Antibody Fv variants against a Bacillaceae DUF2922 domain-containing protein

The target is a DUF2922 domain-containing protein from Bacillaceae: MTKRLELIFENEMGGNVTLTLDNPVYPANPVVISSAMDSIVAQNVFTSTGGEIKAKKAARIVDRTVEVIDI

Starting Fv, with heavy (HC) and light (LC) chains each numbered sequentially: VH: EVQLVQSGAEVKKPGASVKVSCKASGYTGPLAFYHWVRQAPGQGLEWIGYIFTLLGIITYARKFQGRVTMTADTSTSTVYMELSSLRSEDTAVYYCARYSDEGPEPEYYWGQGTLVTVSS VL: DVQVTQSPSSLSASVGDRVTITCRSSQSLLSSKGKNFLSWYLHKPGKAPQLLIYEASNRASGVPDRFSGSGSGTDFTLTISSLQPEDFATYYCQQTKRTPYTFGQGTKVEIK

All structures and binding effects here are computed, not measured, and may be mistaken.

1. HC L55->F alters a CDR-H2 leucine that rests against target L21 and A36. The predicted verdict is neutral for binding, so the starting design remains the reference, the best design so far. The ring also reaches target L5, L7, I33 and I40. This hydrophobic patch apparently has room for more bulk but does not reward it.

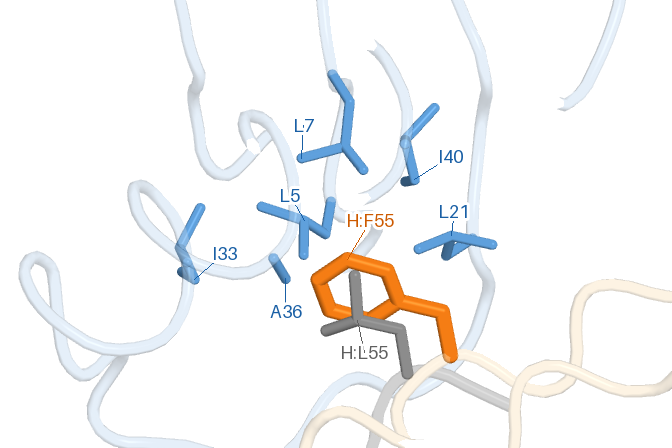
HC L55->F, with the old side chain in gray, the new one in orange and target L5, L7, L21, I33, A36 and I40 in blue. The close-ups each come from a single predicted structure, whose polar contacts are dashed; the description keeps to bonds found in a majority of the models.

2. HC F33->W enlarges a CDR-H1 ring that touches target S39, Q43 and V45. On this prediction, the mutation would make binding stronger, and the mutant becomes the reference. Tryptophan hydrogen-bonds to target S39 and lies against I40, Q43 and V45. Pairing a broad ring with a polar NH probably suits this mixed surface, even though HC Y50 and LC Y101 lose their bonds to the target backbone.

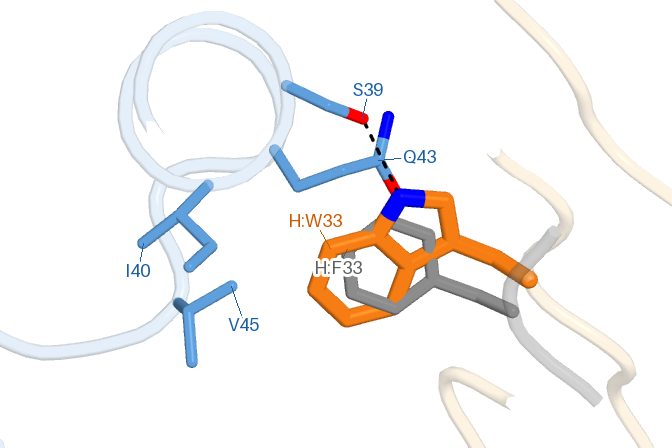
HC F33->W with target S39, I40, Q43 and V45.

3. LC S32->H, K33->T and K97->T come together. In CDR-L1, S32 hydrogen-bonds to target E12 and E52, and K33 to the backbone of target I53. In CDR-L3, K97 forms a salt bridge with target E52 and bonds to N44 through its own backbone. Predicted binding is impaired, and the reference stands. H32 keeps the bonds to E52 but not E12, T33 has no lasting contact, and T97 trades the salt bridge for another bond to N44. Any of these polar losses could be responsible.

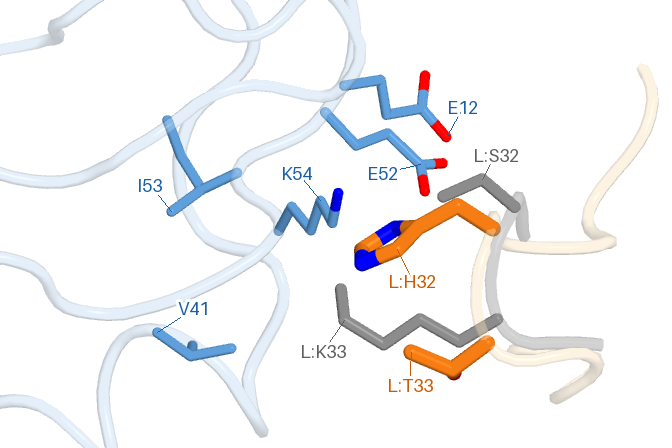
LC S32->H and K33->T with target E12, V41, E52, I53 and K54.

4. HC L31->S, I57->W and D101->N span the heavy-chain loops. L31 (CDR-H1) contacts target S35 and A36, I57 (CDR-H2) contacts target L19 and I40, and D101 (CDR-H3) hydrogen-bonds to target S39. The set seems to hurt predicted binding and is dropped. The mutant cannot be placed reliably on the target, so its contacts and each mutation's share are unknown.

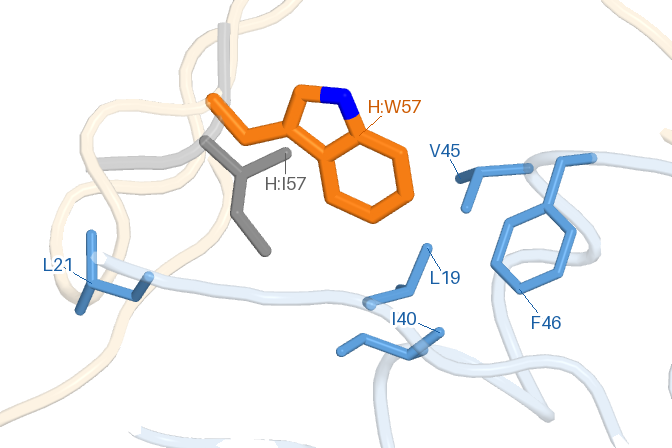
HC I57->W with target L19, L21, I40, V45 and F46.

5. HC L54->Y replaces a CDR-H2 leucine that leans on V32 in the target helix. This variant gains predicted affinity and becomes the reference, carrying HC W33 with it. Tyrosine touches the same valine, so no new partner explains the gain. Its flat ring may simply cover V32 better.

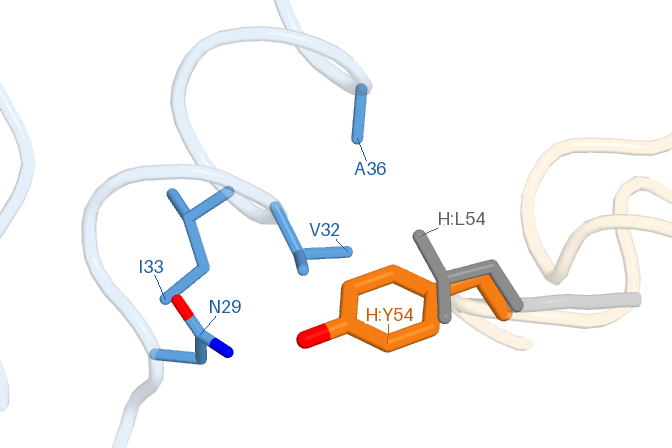
HC L54->Y with target N29, V32, I33 and A36.

6. HC D101->T and E107->D, both in CDR-H3, accompany LC K97->R. D101 bonds to target S39, E107 has no persistent target contact, and K97 engages target N44 and E52. The computed outcome for binding is a decline, leaving the reference unchanged. R97 keeps lysine's interactions and D107 stays uninvolved, while T101 only grazes S39. The missing hydrogen bond is the likeliest cause, though this mutant does not isolate it.

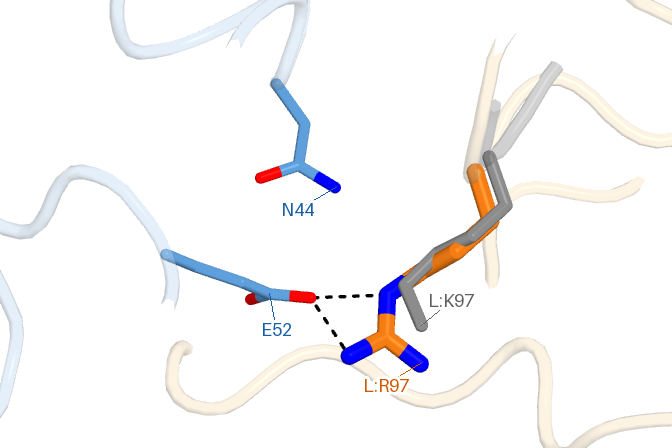
LC K97->R with target N44 and E52.

7. HC Y54->L is combined with LC K33->N and F37->L in CDR-L1. Y54 covers target V32, K33 bonds to the target I53 backbone and lies along K54, and F37 meets target N44. The predicted verdict is strongly destabilizing for binding, and none is kept. Both leucines retain their partners, but N33 merely brushes target V41 and K54. LC S32 also loses its bond to target E12, and HC L55 leaves target A36. Giving up the tyrosine probably contributes, with the shorter side chain at LC 33 perhaps adding to the cost.

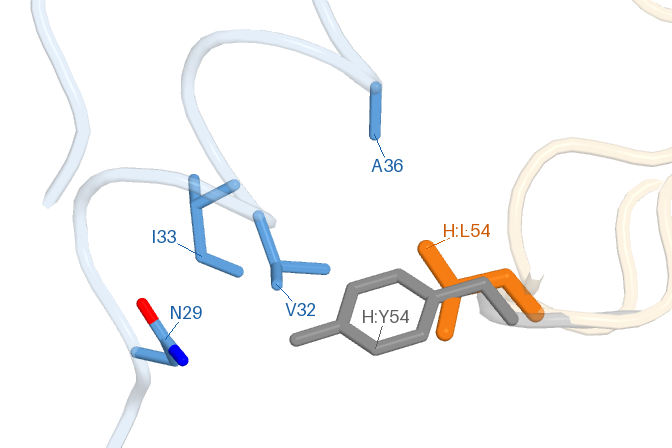
HC Y54->L with target N29, V32, I33 and A36.

8. HC D101->T, now alone, changes the aspartate that touches and hydrogen-bonds to target S39. On this prediction, binding would be weaker, so aspartate stays. Threonine makes only glancing contact with S39, suggesting that its hydroxyl cannot stand in for the longer-reaching carboxylate. This mutation could be enough to account for mutant 6.

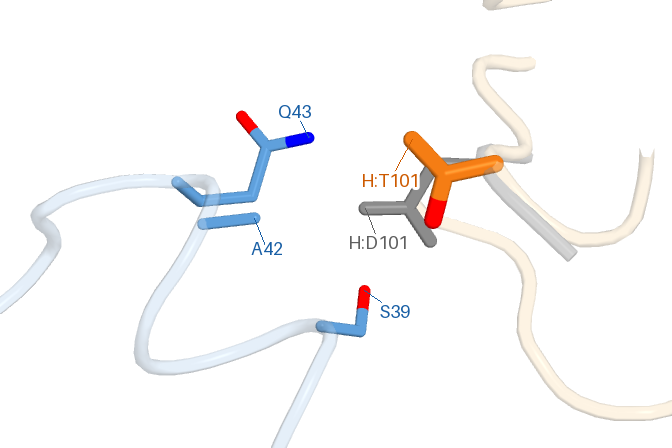
HC D101->T with target S39, A42 and Q43.

9. LC R98->L removes a CDR-L3 charge that only skims target T47. Modelled binding to the target is preserved, and the reference is unchanged. Leucine finds no stable contact, and LC K97 loses its backbone bond to target N44. Neither that bond nor the arginine appears to contribute much in this setting.

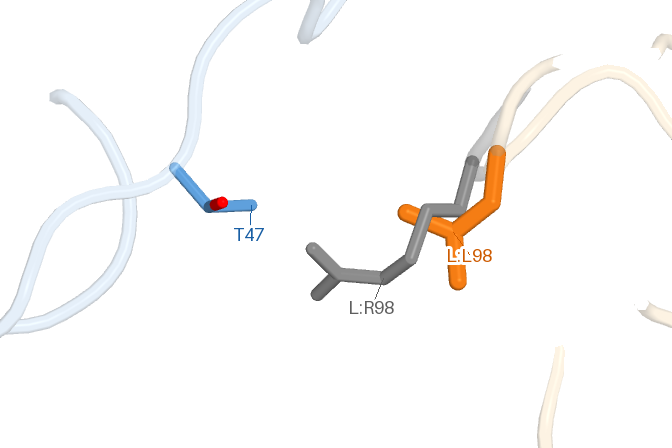
LC R98->L with target T47.

10. HC Y54->D puts a short acid in place of the ring over target V32. It seems to hurt predicted binding severely, and tyrosine is retained. No dependable bound structure emerges, so the reason is a guess from chemistry: a carboxylate is costly to strip of water beside a valine and lacks the nonpolar surface of tyrosine or leucine.

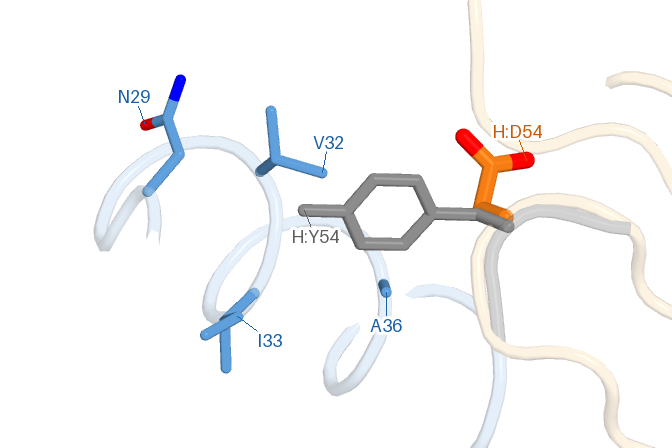
HC Y54->D with target N29, V32, I33 and A36.

11. HC L31->F enlarges the leucine that sits against S35 and A36 of the target helix. The variant loses a great deal of predicted affinity and is set aside. Phenylalanine keeps those neighbors and adds target V32, while LC K33 picks up target V41. The contacts do not explain the loss, although a rigid ring may fit poorly this close to the helix.

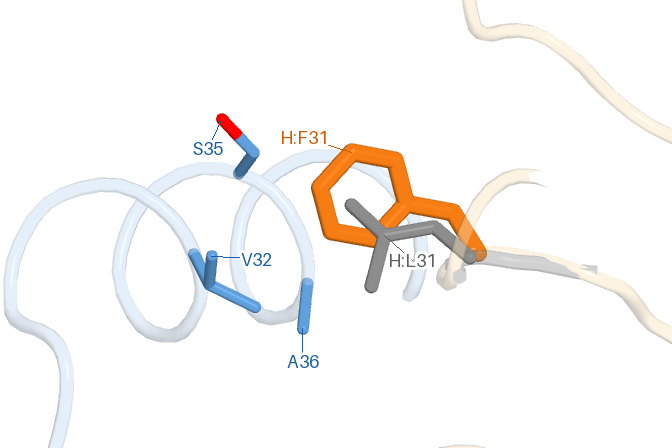
HC L31->F with target V32, S35 and A36.

12. LC K33->F changes the lysine that bonds to the target I53 backbone and runs alongside K54. The expected outcome for binding is a decline, so lysine remains. The ring touches target V41 and K54 but cannot donate a hydrogen bond. Nonpolar contact alone appears to be an inadequate substitute.

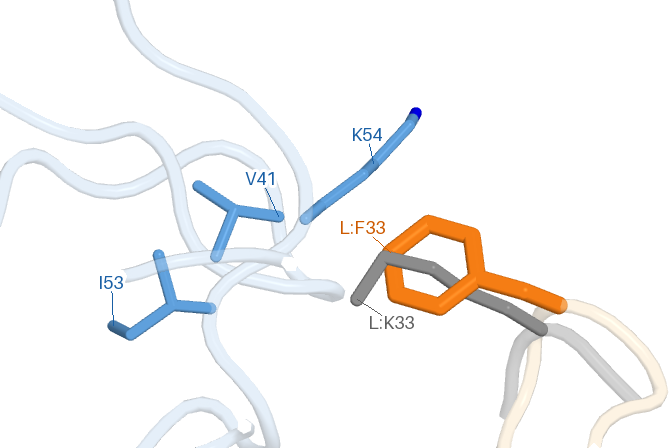
LC K33->F with target V41, I53 and K54.

13. LC S32->F replaces the serine that hydrogen-bonds to target E12 and E52. The computed verdict is neutral for binding, and the reference keeps serine. Phenylalanine lies across target E12, E52 and K54, and its backbone still bonds to E52. LC K33 shifts its bond from the backbone of target I53 to that of K54. Added packing may offset the missing hydroxyl.

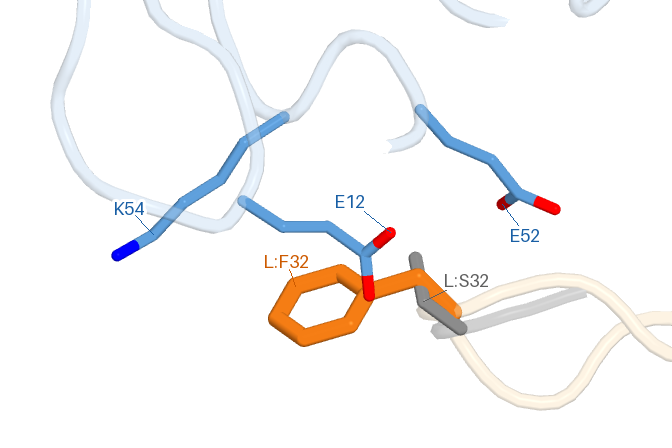
LC S32->F with target E12, E52 and K54.

14. HC D101->I exchanges the hydrogen-bond partner of target S39 for a branched hydrocarbon. On this prediction, binding would be much weaker, and the mutation is dropped. Isoleucine touches S39 without bonding to it. HC Y99 loses its bond to target Q43, LC S32 its side-chain bond to target E52, and HC L55 its contact with target A36, though LC Y101 gains a bond to the Q43 backbone. This wider disturbance may be why isoleucine fares worse than threonine.

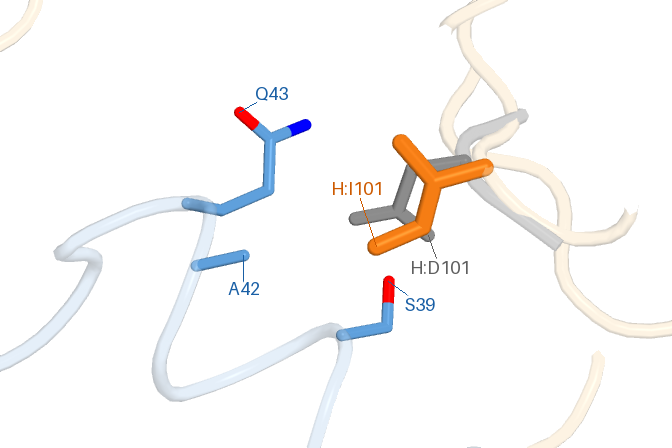
HC D101->I with target S39, A42 and Q43.

15. LC K33->Y places a hydroxyl-bearing ring where lysine meets target K54 and the I53 backbone. Predicted binding is impaired, and the reference holds. Tyrosine reproduces both the packing and the hydrogen bond, so the contacts leave the result unexplained. Taken with mutant 12, it suggests that lysine's charge or flexibility matters beyond the bond itself.

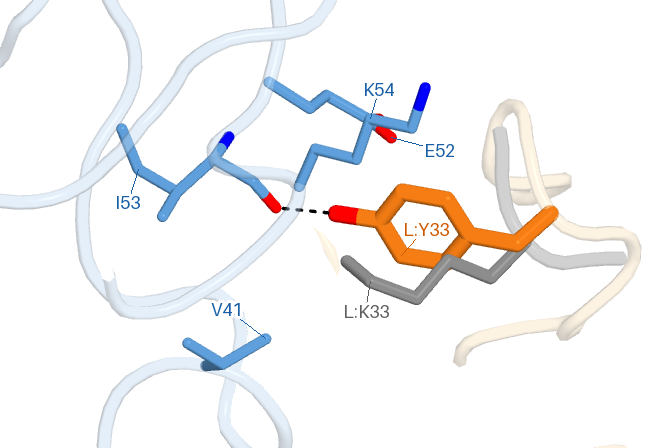
LC K33->Y with target V41, E52, I53 and K54.

16. HC I57->L and D101->T are joined by LC K97->R. I57 rests on target L19 and I40, D101 bonds to target S39, and K97 engages target N44 and E52. The combination seems to hurt computed binding and is not adopted. L57 keeps the same partners, while T101 scarcely reaches S39. R97 holds the salt bridge but loses the N44 bond, and LC K33 loses its bond to target I53. Threonine, unfavorable alone, is the leading suspect.

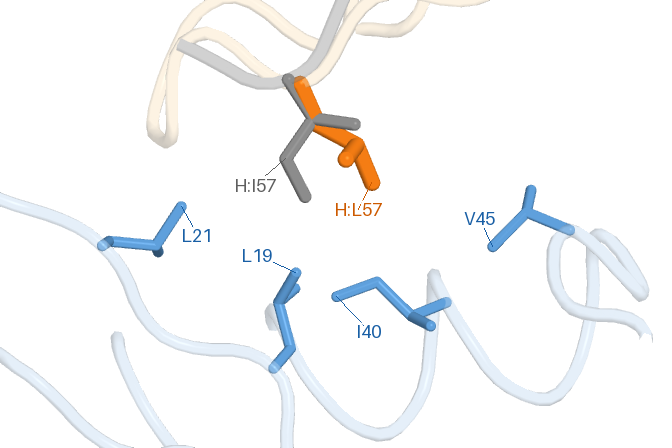
HC I57->L with target L19, L21, I40 and V45.

17. LC R98->S shortens the arginine that lightly brushes target T47. The variant keeps roughly the same predicted affinity and does not displace the reference. Like leucine before it, serine makes no sustained target contact. Tolerance of such different side chains suggests that the position is peripheral in this reference.

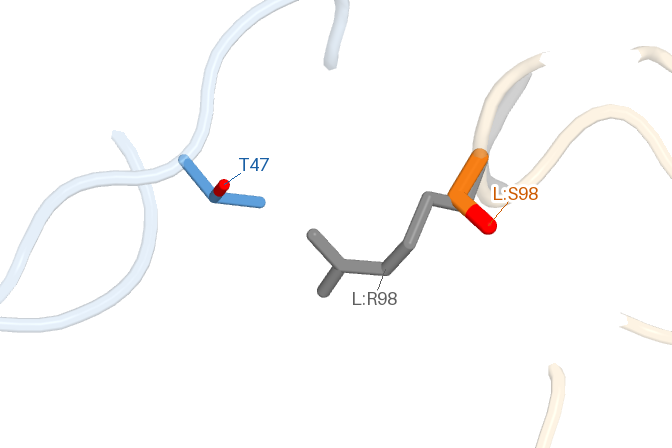
LC R98->S with target T47.

18. HC F52->L and I57->L, both in CDR-H2, are combined with LC K97->R. F52 contacts target A36 and I40, I57 contacts target L19 and I40, and K97 engages target N44 and E52. The predicted outcome for binding is an improvement, and this mutant becomes the reference. L52 keeps only I40, L57 adds target F46, and R97 retains the salt bridge without the N44 bond. HC P30 now meets target V32, while HC Y54 reaches target V25 and bonds to the N29 backbone. HC Y50 loses its packing with target V45, LC S32 its packing with target E12, and LC K33 its bond to target I53. The smaller residue at HC 52 may let the loops settle differently, but no mutation can be credited alone.

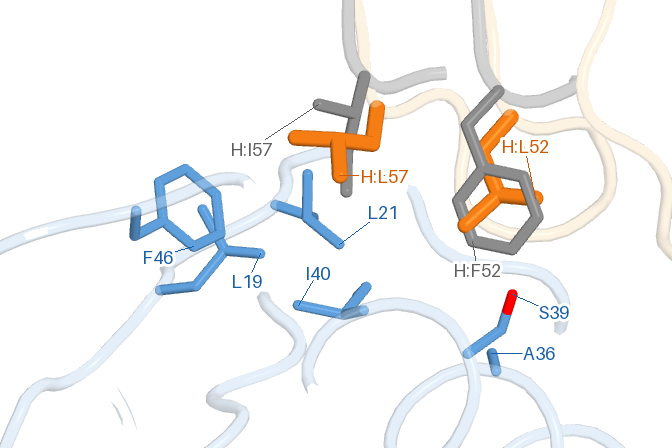
HC I57->L and F52->L with target L19, L21, A36, S39, I40 and F46.

Mutant 18 is the best design overall and is predicted to bind far better than the start. It carries HC F33->W, F52->L, L54->Y and I57->L, together with LC K97->R.

Its sequence is: VH: EVQLVQSGAEVKKPGASVKVSCKASGYTGPLAWYHWVRQAPGQGLEWIGYILTYLGLITYARKFQGRVTMTADTSTSTVYMELSSLRSEDTAVYYCARYSDEGPEPEYYWGQGTLVTVSS VL: DVQVTQSPSSLSASVGDRVTITCRSSQSLLSSKGKNFLSWYLHKPGKAPQLLIYEASNRASGVPDRFSGSGSGTDFTLTISSLQPEDFATYYCQQTRRTPYTFGQGTKVEIK

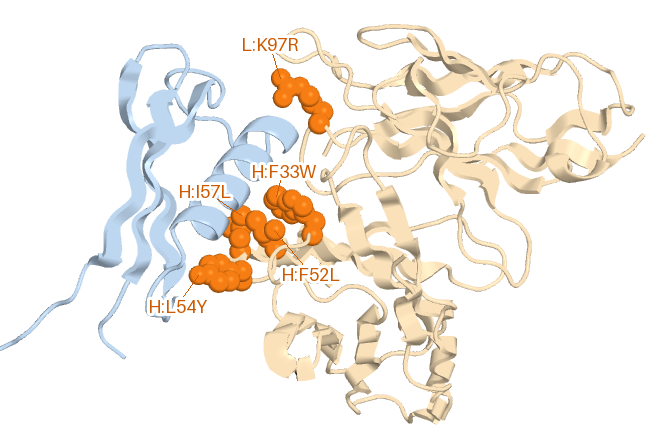
The final complex, with the target in pale blue, the binder in pale orange and side chains that differ from the start as orange spheres.

Against this target, the predictions favor a heavy chain that covers the helix and nearby hydrophobic residues with nonpolar side chains of suitable size. The clearest preferences are tryptophan at HC 33, which bonds to target S39 while covering I40, Q43 and V45, and tyrosine at HC 54 over target V32. Leucines at HC 31, 52, 55 and 57 complete this surface, although those at 52 and 57 are supported only in combination. Aspartate is favored at HC 101 as a hydrogen-bond acceptor for target S39, with HC Y99 bonding to target Q43 nearby.

On the light chain, the predictions favor lysine at LC 33 beside the backbone of target I53 and K54. Every reference also has a positive residue at LC 97 facing target E52, and phenylalanine at LC 37 against target N44. LC 32 accepts serine or phenylalanine. LC 98 tolerates leucine and serine where tested, but its arginine forms a salt bridge with target E52 in the final design, so that freedom may not carry over.

The predictions argue against an acid at HC 54, phenylalanine at HC 31, threonine or isoleucine at HC 101, and aromatic rings at LC 33, even where the replacement touches as much of the target as before.